Q: The target is an archaeal HEPN domain-containing protein, with this sequence: MAEQSQKNIEMAESFLKRAGHKLDEAKEHLKSSHYPESISASQECIELSIKAIFMLLQKEYPKKHEFKEEAFEAVLKKIPEKLKYLDFHKLYLYSKFWLSFYIVAKYGLEKIGVGPEKLFEKEEAELALKHADKCYYGASQLRNYMKHPW

The starting design is a 71-residue minibinder: MSSEFFRKMERVVDIVGKELEKVIEEMAKAKDPEERKAKKEKMREALREFDQKMDELEAKFRKREREEEEE

A model of the two together, with the target as the first chain:
């Protein structure tokens, strides 16, 4: 086992632990009808899950909320055959989609004085949570495979 | 090959995202409660269509990948 590969797995574990906490927060917010907060937590879970995927496949993880499409395309070529059924292309596209809305979900449309609670309700929060759950699961399965290939 | 298909998927996401940003802004600016409700339903329809489109593109990607492996 390469020493660098073990370090990448340990960093991915750190990202996934935080992603799991954000997923739990999103679920709690949804139960409490705090829909913008649920979306924000869901987006954070997605971002951390995608960063974990980058780290597991020995690519530099994006340090900002956004990453280059070309970088993830290279990562997708390294997905193990046993895990291709998890459709990592789709997970990346979820992250790209929700990245476009994380500021609006957090702060609303400040220039016109409209809070995020006027923009996002239960149906939107449920969709974000569904996507976050899928991203977290995919990253977790990749982590498990990288630790103990099957 | 898969790069071209992947970029097409990214364009779909970009187009849908841009349309949703416009609808959100229109909804936020609407002063008539009925107009606001109509814009919100349009936003929800677009989100559901996005999710369905992603499933369709996923299925096409899997099929194309299998065909390339057989060749």
């Amino acid at each position: 086992m390469a020493e660098q590969s073990q370090k990448n797995i340990e960093m991915a574990e750190s990202f996934l632990k935080r992603a799991g906490h954000k997923l739990d927060e999103a679920k709690e917010h949804l139960k409490s009808s705090h829909y913008p907060e649920s979306i924000s937590a869901s987006q954070e879970c997605i971002e951390l899950s995608i960063k974990a995927i980058f780290m597991l496949l020995q690519k530099e993880y994006p340090k900002k909320h956004e990453f280059k499409e070309e970088a993830f395309e290279a990562v997708l070529k390294k997905i193990p055959e046993k895990l291709k059924y998890l459709d990592f292309h789709k997970l990346y596209l979820y992250s790209k989609f929700w990245l476009s809305f994380y500021i609006v979900a957090k702060y609303g449309l400040e220039k016109i004085g409209v809070g995020p609670e006027k923009l996002f309700e239960k149906e939107e929060a449920e969709l974000a949570l569904k996507h976050a759950d899928k991203c977290y699961y995919g990253a977790s399965q990749l982590r498990n495979y990288m630790k103990h290939p099957w | 090959m898969s790069s071209e298909f992947f970029r097409k998927m990214e364009r779909v996401v970009d187009i849908v995202g841009k349309e949703l940003e416009k609808v959100i802004e229109e909804m936020a600016k609407a002063k008539d409660p009925e107009e606001r409700k109509a814009k919100k339903e349009k936003m929800r329809e677009a989100l559901r269509e996005f999710d369905q489109k992603m499933d369709e593109l996923e299925a096409k990607f899997r099929k194309r990948e299998r065909e390339e492996e057989e060749e």

How does it sit on the target?

A: Every structure and binding effect here is inferred by computation rather than measured. The binder lays two helices across a mostly helical surface. Its Phe6, Met9, Val13, Leu20, Ile24, Leu47 and Phe50 cover a largely hydrophobic strip that includes target Tyr92, Leu93, Phe97, Phe101 and Leu119. Salt bridges flank the strip, reaching target Lys90, Lys96, Lys130 and an acidic cluster of Glu121, Glu123 and Glu124. Each mutant is compared with the reference, meaning the best design so far.

Q: Binder Ile24 rests against target Phe101, Leu119 and Phe120, Met27 against target Leu119, and Phe61 against target His89. Does changing Ile24 to Gln, Met27 to Leu and Phe61 to Ala reduce the binder's hold?

A: Yes, the predicted hold is reduced, and no reliable pose emerges. Lost hydrophobic packing is a plausible cause, though no single edit can be blamed.

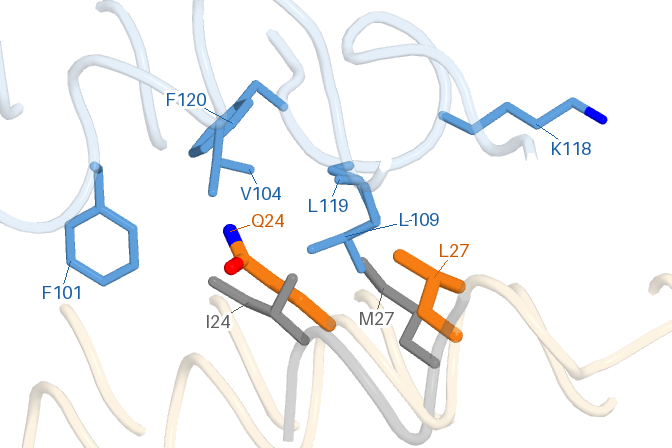
Ile24 to Gln and Met27 to Leu near target Phe101, Leu119 and Phe120, with old side chains gray, new ones orange and target residues blue. The close-ups each come from a single predicted structure, whose polar contacts are dashed; only those that persist from model to model count as bonds in the text.

Q: In the second helix, Asp55 and Glu58 pair with target Lys90, while Glu58 and Glu69 lie near like charges, target Asp87 and Glu81 respectively. Does binding survive Asp55 to Phe, Glu58 to Ile and Glu69 to Ala intact?

A: No, it is predicted to weaken, and the binder's placement is uncertain. Losing the salt bridges may cost more than easing the repulsion gains.

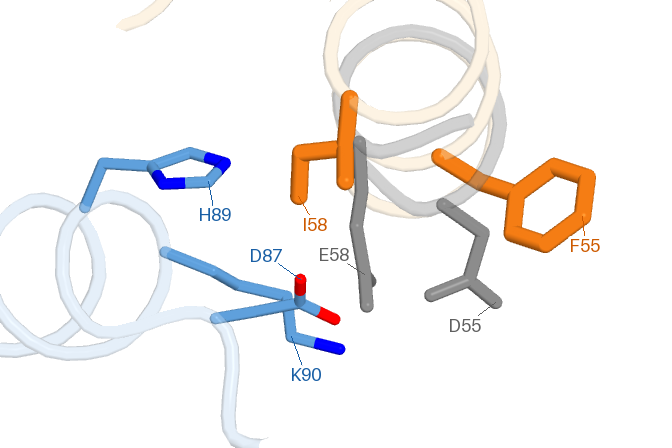
Glu58 to Ile and Asp55 to Phe beside target Asp87, His89 and Lys90.

Q: Binder Arg44 forms salt bridges with target Glu121, Glu123 and Glu124. Would Arg44 to Ile make a stronger or weaker binder?

A: Weaker, by prediction, with no dependable pose. This acidic cluster probably needs a positive partner, which isoleucine cannot supply.

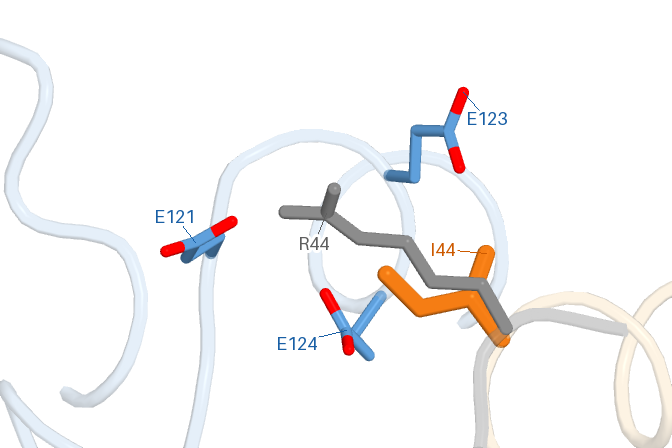
Arg44 to Ile facing target Glu121, Glu123 and Glu124.

Q: A turn away, Lys40 pairs with target Glu121 and hydrogen-bonds to the backbone of target Leu119. How does Lys40 to His change affinity?

A: It probably raises it, and on that prediction the mutant becomes the reference. His40 lies against target Glu121 and hydrogen-bonds to Glu124, while binder Phe6 and Glu10 gain contact with target Leu93. The compact polar ring may let the whole binder settle more closely.

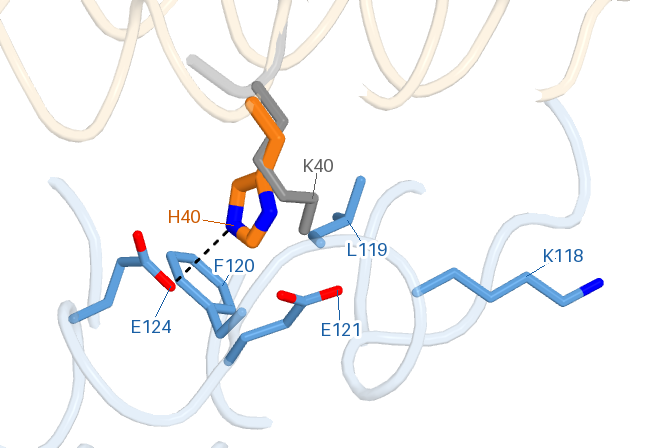
Lys40 to His among target Leu119, Phe120, Glu121 and Glu124.

Q: Val13, in the first helix, nestles against target Leu93, Lys96 and Phe97. Would the Val13 to Ile mutant bind less well than the reference?

A: Yes, far less well in the prediction, and it cannot be placed with confidence. Isoleucine is just one carbon larger, which suggests a tight site with little spare room.

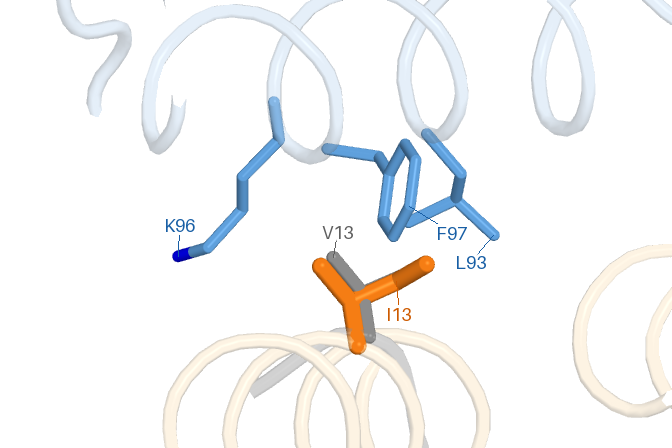
Val13 to Ile beside target Leu93, Lys96 and Phe97.

Q: Binder Ser3 only grazes target Glu73. Does Ser3 to Asn loosen the hold?

A: No, the modelled hold is about the same, and the edit is not kept. Asn3 makes equally faint contact, so this peripheral spot seems to accept either small polar residue.

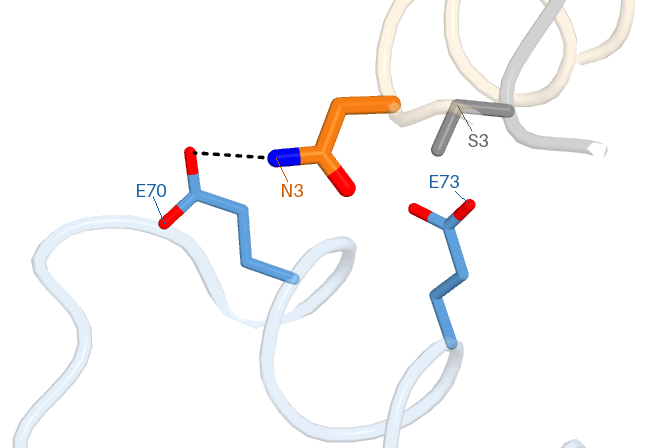
Ser3 to Asn near target Glu70 and Glu73.

Q: Binder Met43 leans on target Glu124. Does binding come through Met43 to Leu intact?

A: No, computed binding weakens, leaving no trustworthy pose. Flexible, unbranched methionine may fit a space that branched leucine cannot.

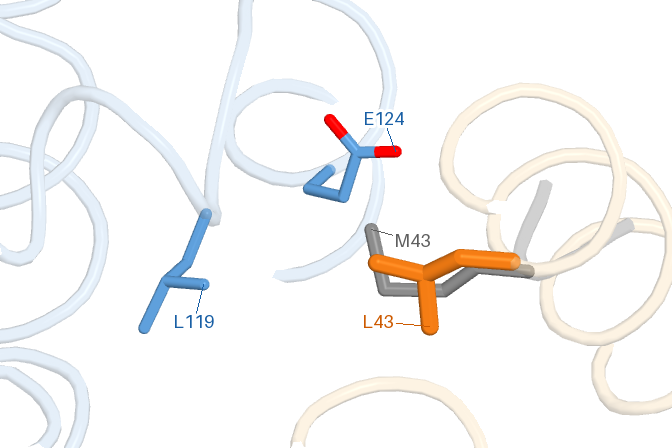
Met43 to Leu near target Leu119 and Glu124.

Q: Binder Leu20 sits against target Phe97 and Phe101. With Leu20 to Asp, would you call the binder stronger or weaker?

A: Weaker is the prediction, and the pose is unresolved. Burying a carboxylate against aromatic rings likely strips away its water without offering a polar partner.

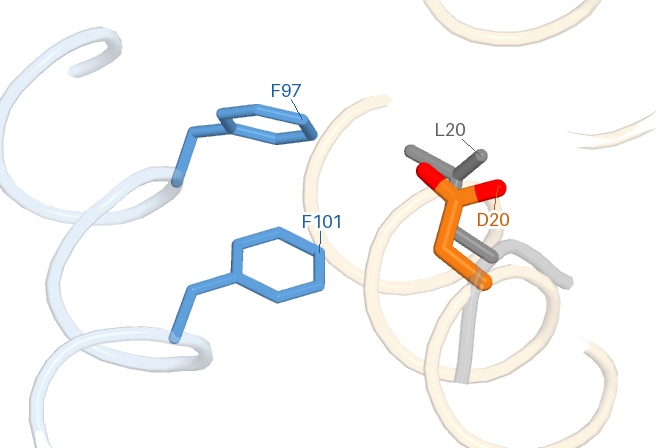
Leu20 to Asp beside target Phe97 and Phe101.

Q: Binder Asp51 makes a salt bridge with target Lys130 and a hydrogen bond with His131. What does Asp51 to Tyr do to affinity?

A: It is expected to lower it. No clear pose is available, but tyrosine gives up the charge pairing and may be too bulky here.

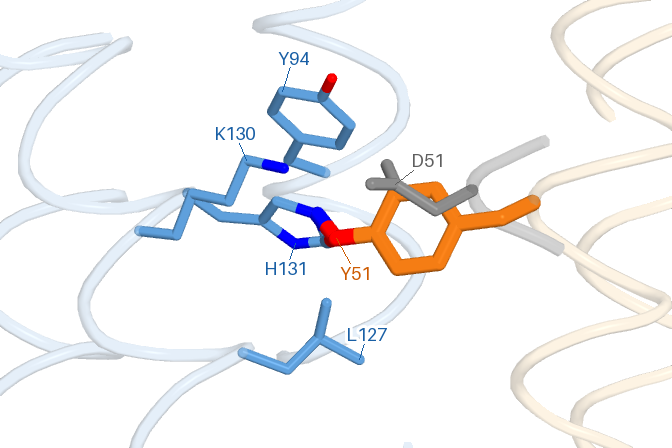
Asp51 to Tyr among target Tyr94, Leu127, Lys130 and His131.

Q: Binder Arg44 still bridges to the target's acidic cluster. Would the Arg44 to Lys mutant bind less well than the reference?

A: No, it is predicted to bind far better and becomes the reference, retaining His40. Lys44 lies along target Glu121, Glu123 and Glu124, with a salt bridge to Glu121, and His40 gains contact with target Phe120. Given the isoleucine result, positive charge seems important, and lysine's slimmer tip may fit better. Some salt bridges disappear, so tallying them would mislead.

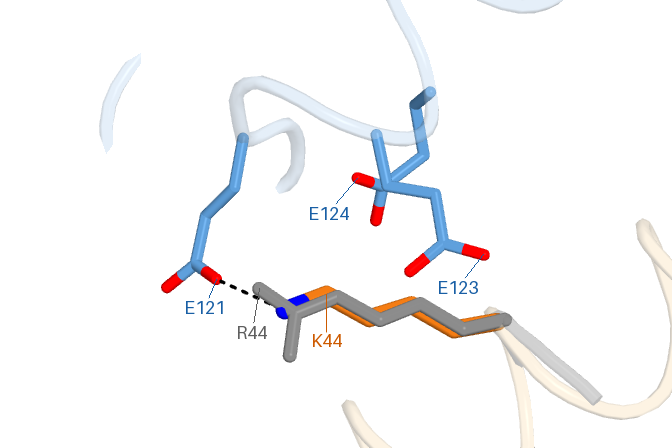
Arg44 to Lys facing target Glu121, Glu123 and Glu124.

Q: Binder Ser3 now hydrogen-bonds to target Glu73, Gly17 skims target Phe97 and Phe101, and Arg62 bonds to the backbone of target Tyr85. Do Ser3 to Asn, Gly17 to Lys and Arg62 to Tyr together reduce the hold?

A: Yes, the computed hold is reduced. Asn3 scarcely reaches target Glu73, Lys17 meets target Ser100 and Phe101, and Tyr62 touches target Asp87 and bonds to the Lys84 backbone. Binder Arg48 gains packing with target Glu123, but Val13 loses target Lys96 and Phe61 loses target His89. The binder may shift, though the responsible edit is unclear.

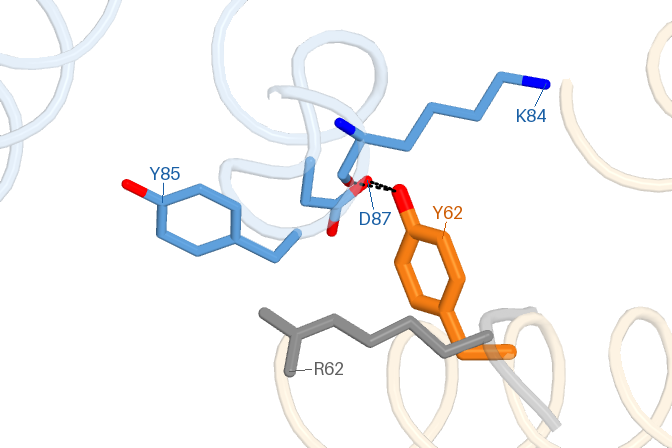
Arg62 to Tyr near target Lys84, Tyr85 and Asp87.

Q: Binder Glu58 presses against target Asp87, a like charge. Does binding survive Glu58 to Gln intact?

A: No, it weakens in the prediction, even though Gln58 touches and hydrogen-bonds to target Asp87 and Lys90. Those contacts do not explain the loss; perhaps a negative charge near target Lys90 is worth the repulsion.

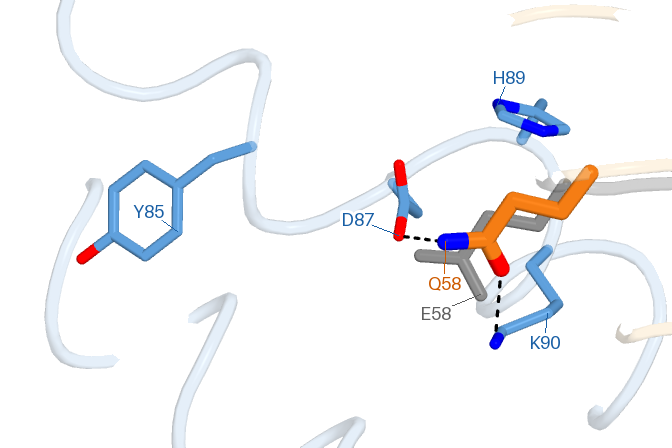
Glu58 to Gln beside target Asp87, His89 and Lys90.

Q: Binder Ile24 contacts target Phe101, Leu119 and Phe120, Leu47 contacts target Phe97, Glu124 and Leu127, and Glu58 adjoins target Asp87. Would Ile24 to Val, Leu47 to Arg and Glu58 to Arg give a stronger or weaker binder?

A: Far weaker, as modelled, with no convincing pose. Arg47 might disrupt hydrophobic packing, Arg58 might repel target Lys90, and Val24 might leave a gap, but these effects cannot be separated.

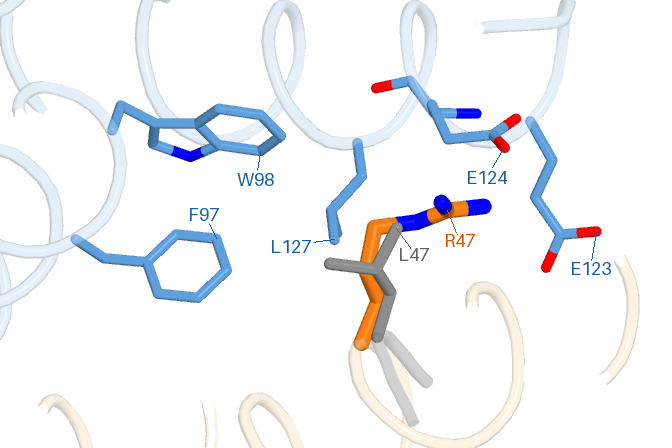
Leu47 to Arg, laid onto the earlier design's pose, near target Phe97, Trp98, Glu124 and Leu127.

Q: Binder Glu21 only brushes target Ser100 and Phe101, Glu25 hardly reaches target Leu109, and Leu57 has no steady partner. How do Glu21 to Lys, Glu25 to Phe and Leu57 to Phe change affinity?

A: They raise predicted affinity, and all three enter the reference. Lys21 rests on target Ser100 and Phe101 and hydrogen-bonds to the Ser100 backbone. Phe25 meets target Ile112 in a loop, and Phe57 covers target His89, Lys90 and Leu93. Elsewhere, binder Glu10 gains target Tyr92, Phe50 gains target Tyr94, and binder Glu69 pairs with target Lys84. Filling underused positions likely helps, though the credit belongs to the set.

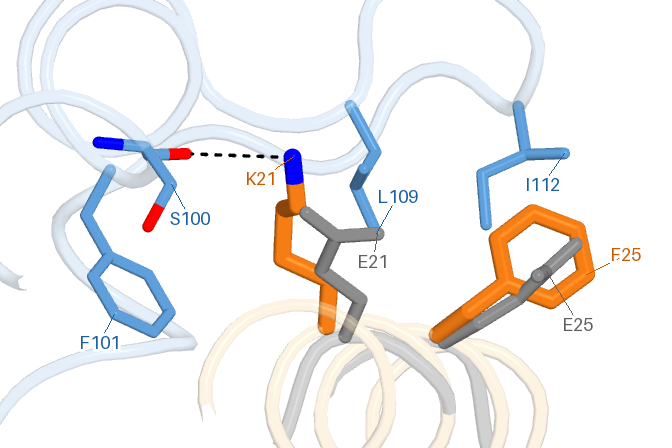
Glu21 to Lys and Glu25 to Phe near target Ser100, Phe101, Leu109 and Ile112.

Q: Binder Ala28 touches target Val114. Would the Ala28 to Gly mutant bind less well than the reference?

A: No, about as well by prediction, and Ala28 stays. Gly28 merely skims target Val114 and its neighbours, and binder Met43 loses target Phe120. The alanine methyl apparently contributes little.

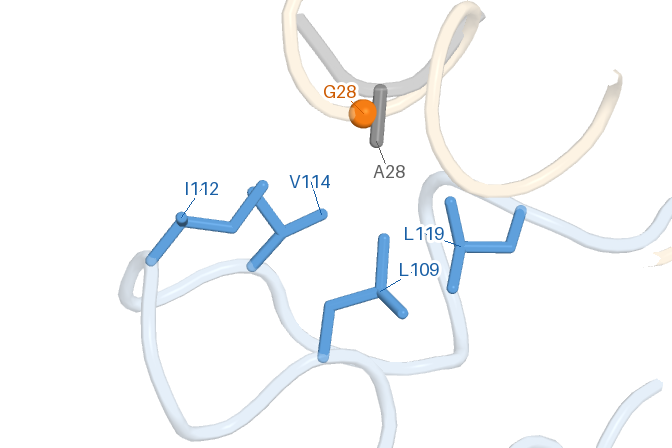
Ala28 to Gly among target Leu109, Ile112, Val114 and Leu119.

Q: Binder Glu65 makes glancing contact with target Lys84 and His89. Does Glu65 to Arg weaken the hold?

A: No, the predicted hold is essentially unaffected, so the reference stands. Arg65 lies against target Lys84, where added packing and charge repulsion may cancel.

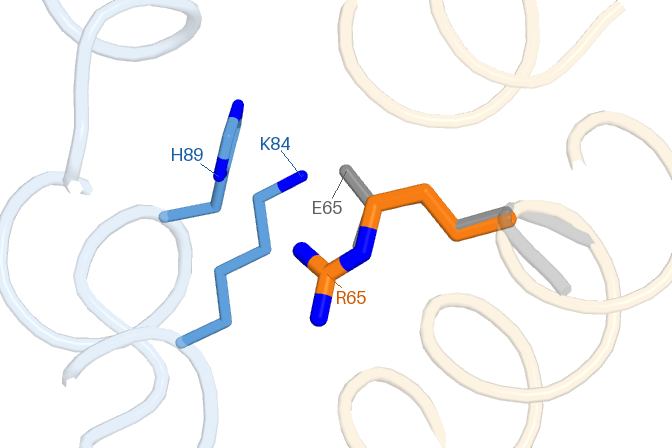
Glu65 to Arg near target Lys84 and His89.

Q: Binder Ile24 still sits on target Phe101, Leu119 and Phe120. Does binding survive Ile24 to Leu?

A: Yes, it is computed to stay about the same, and Ile24 is retained. Leu24 trades target Phe101 for Val104 while keeping the others. Binder Glu65 gains target Lys84, and Met43 loses target Phe120. This patch seems to tolerate a different hydrophobic shape of equal size.

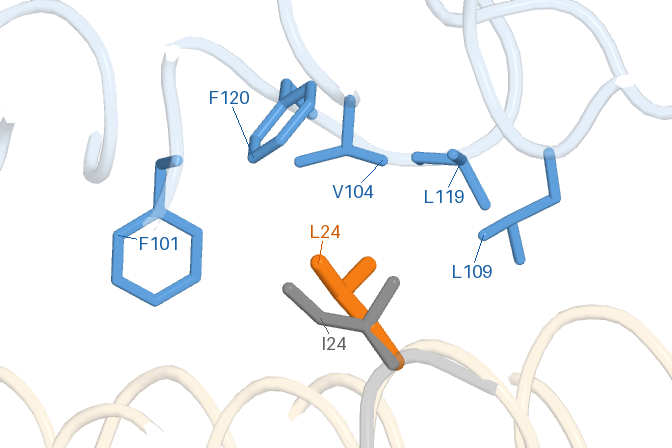
Ile24 to Leu among target Phe101, Val104, Leu119 and Phe120.

Q: Binder Phe50 contacts target Tyr94, Phe97 and His131, Glu58 pairs with target Lys90 beside Asp87, and Arg62 grazes target Lys84 and Asp87. Would Phe50 to Ile, Glu58 to Asp and Arg62 to Asn leave a stronger or weaker binder?

A: A weaker one is expected. Ile50 keeps only target Phe97. Asp58 preserves the salt bridge and adds a hydrogen bond to target His89, and Asn62 bonds to target Asp87. Binder Lys21 loses its backbone bond to target Ser100, and Met54 loses target Lys90. Reduced aromatic coverage may contribute, but that edit is not isolated.

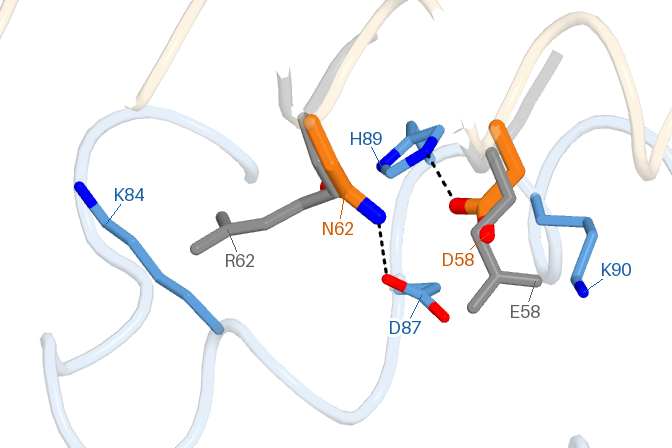
Glu58 to Asp and Arg62 to Asn near target Lys84, Asp87, His89 and Lys90.

Q: Binder Phe6 lies among target Glu73, His89, Tyr92 and Leu93. How does Phe6 to Trp change affinity?

A: It lowers the modelled affinity. Trp6 reaches target Phe72 but gives up Leu93, and binder Glu10 loses its packing against target Tyr92. The larger ring may sit less snugly on the hydrophobic strip.

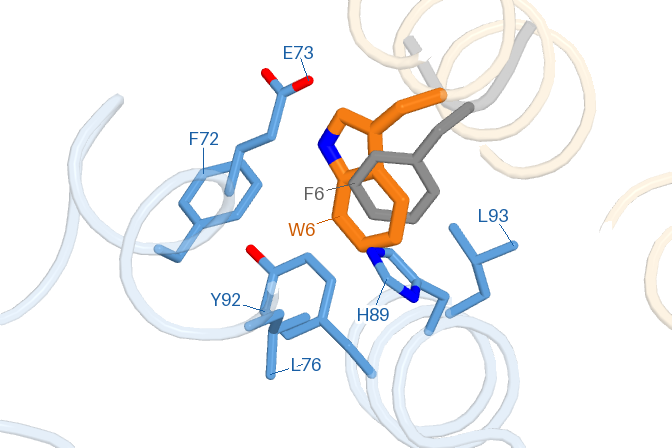
Phe6 to Trp among target Phe72, Glu73, His89, Tyr92 and Leu93.

Q: Which design comes out best overall?

A: The one carrying Lys40 to His, Arg44 to Lys, Glu21 to Lys, Glu25 to Phe and Leu57 to Phe. It is predicted to bind far better than the start, with a confidently modelled interface. Its sequence is: MSSEFFRKMERVVDIVGKELKKVIFEMAKAKDPEERKAKHEKMKEALREFDQKMDEFEAKFRKREREEEEE

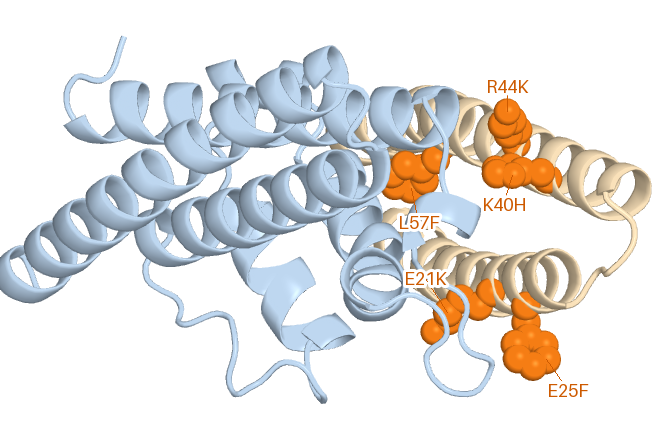
The whole final complex, with the target pale blue, the binder pale orange and side chains that differ from the start as orange spheres.

Q: What does this target want from a binder?

A: The predictions favor closely fitted hydrophobic side chains over target Leu93, Phe97, Phe101 and Leu119. On the binder, that means Phe6, a small Val13, Leu20 and either isoleucine or leucine at 24, with flexible Met43 nearby. Leu47 and Phe50 appear to belong too, and Lys21, Phe25 and Phe57 extend the interface, though that evidence comes from combined edits.

Around this core, they favor binder His40 and Lys44 at the target's acidic cluster, Asp51 facing target Lys130 and His131, and Glu58 near target Lys90. Binder positions 3, 28 and 65 tolerate the substitutions tried. The predictions argue against enlarging side chains that already fit, putting charge into the hydrophobic strip, and removing the charges at 44, 51 and 58, even where a neutral replacement offers new hydrogen bonds.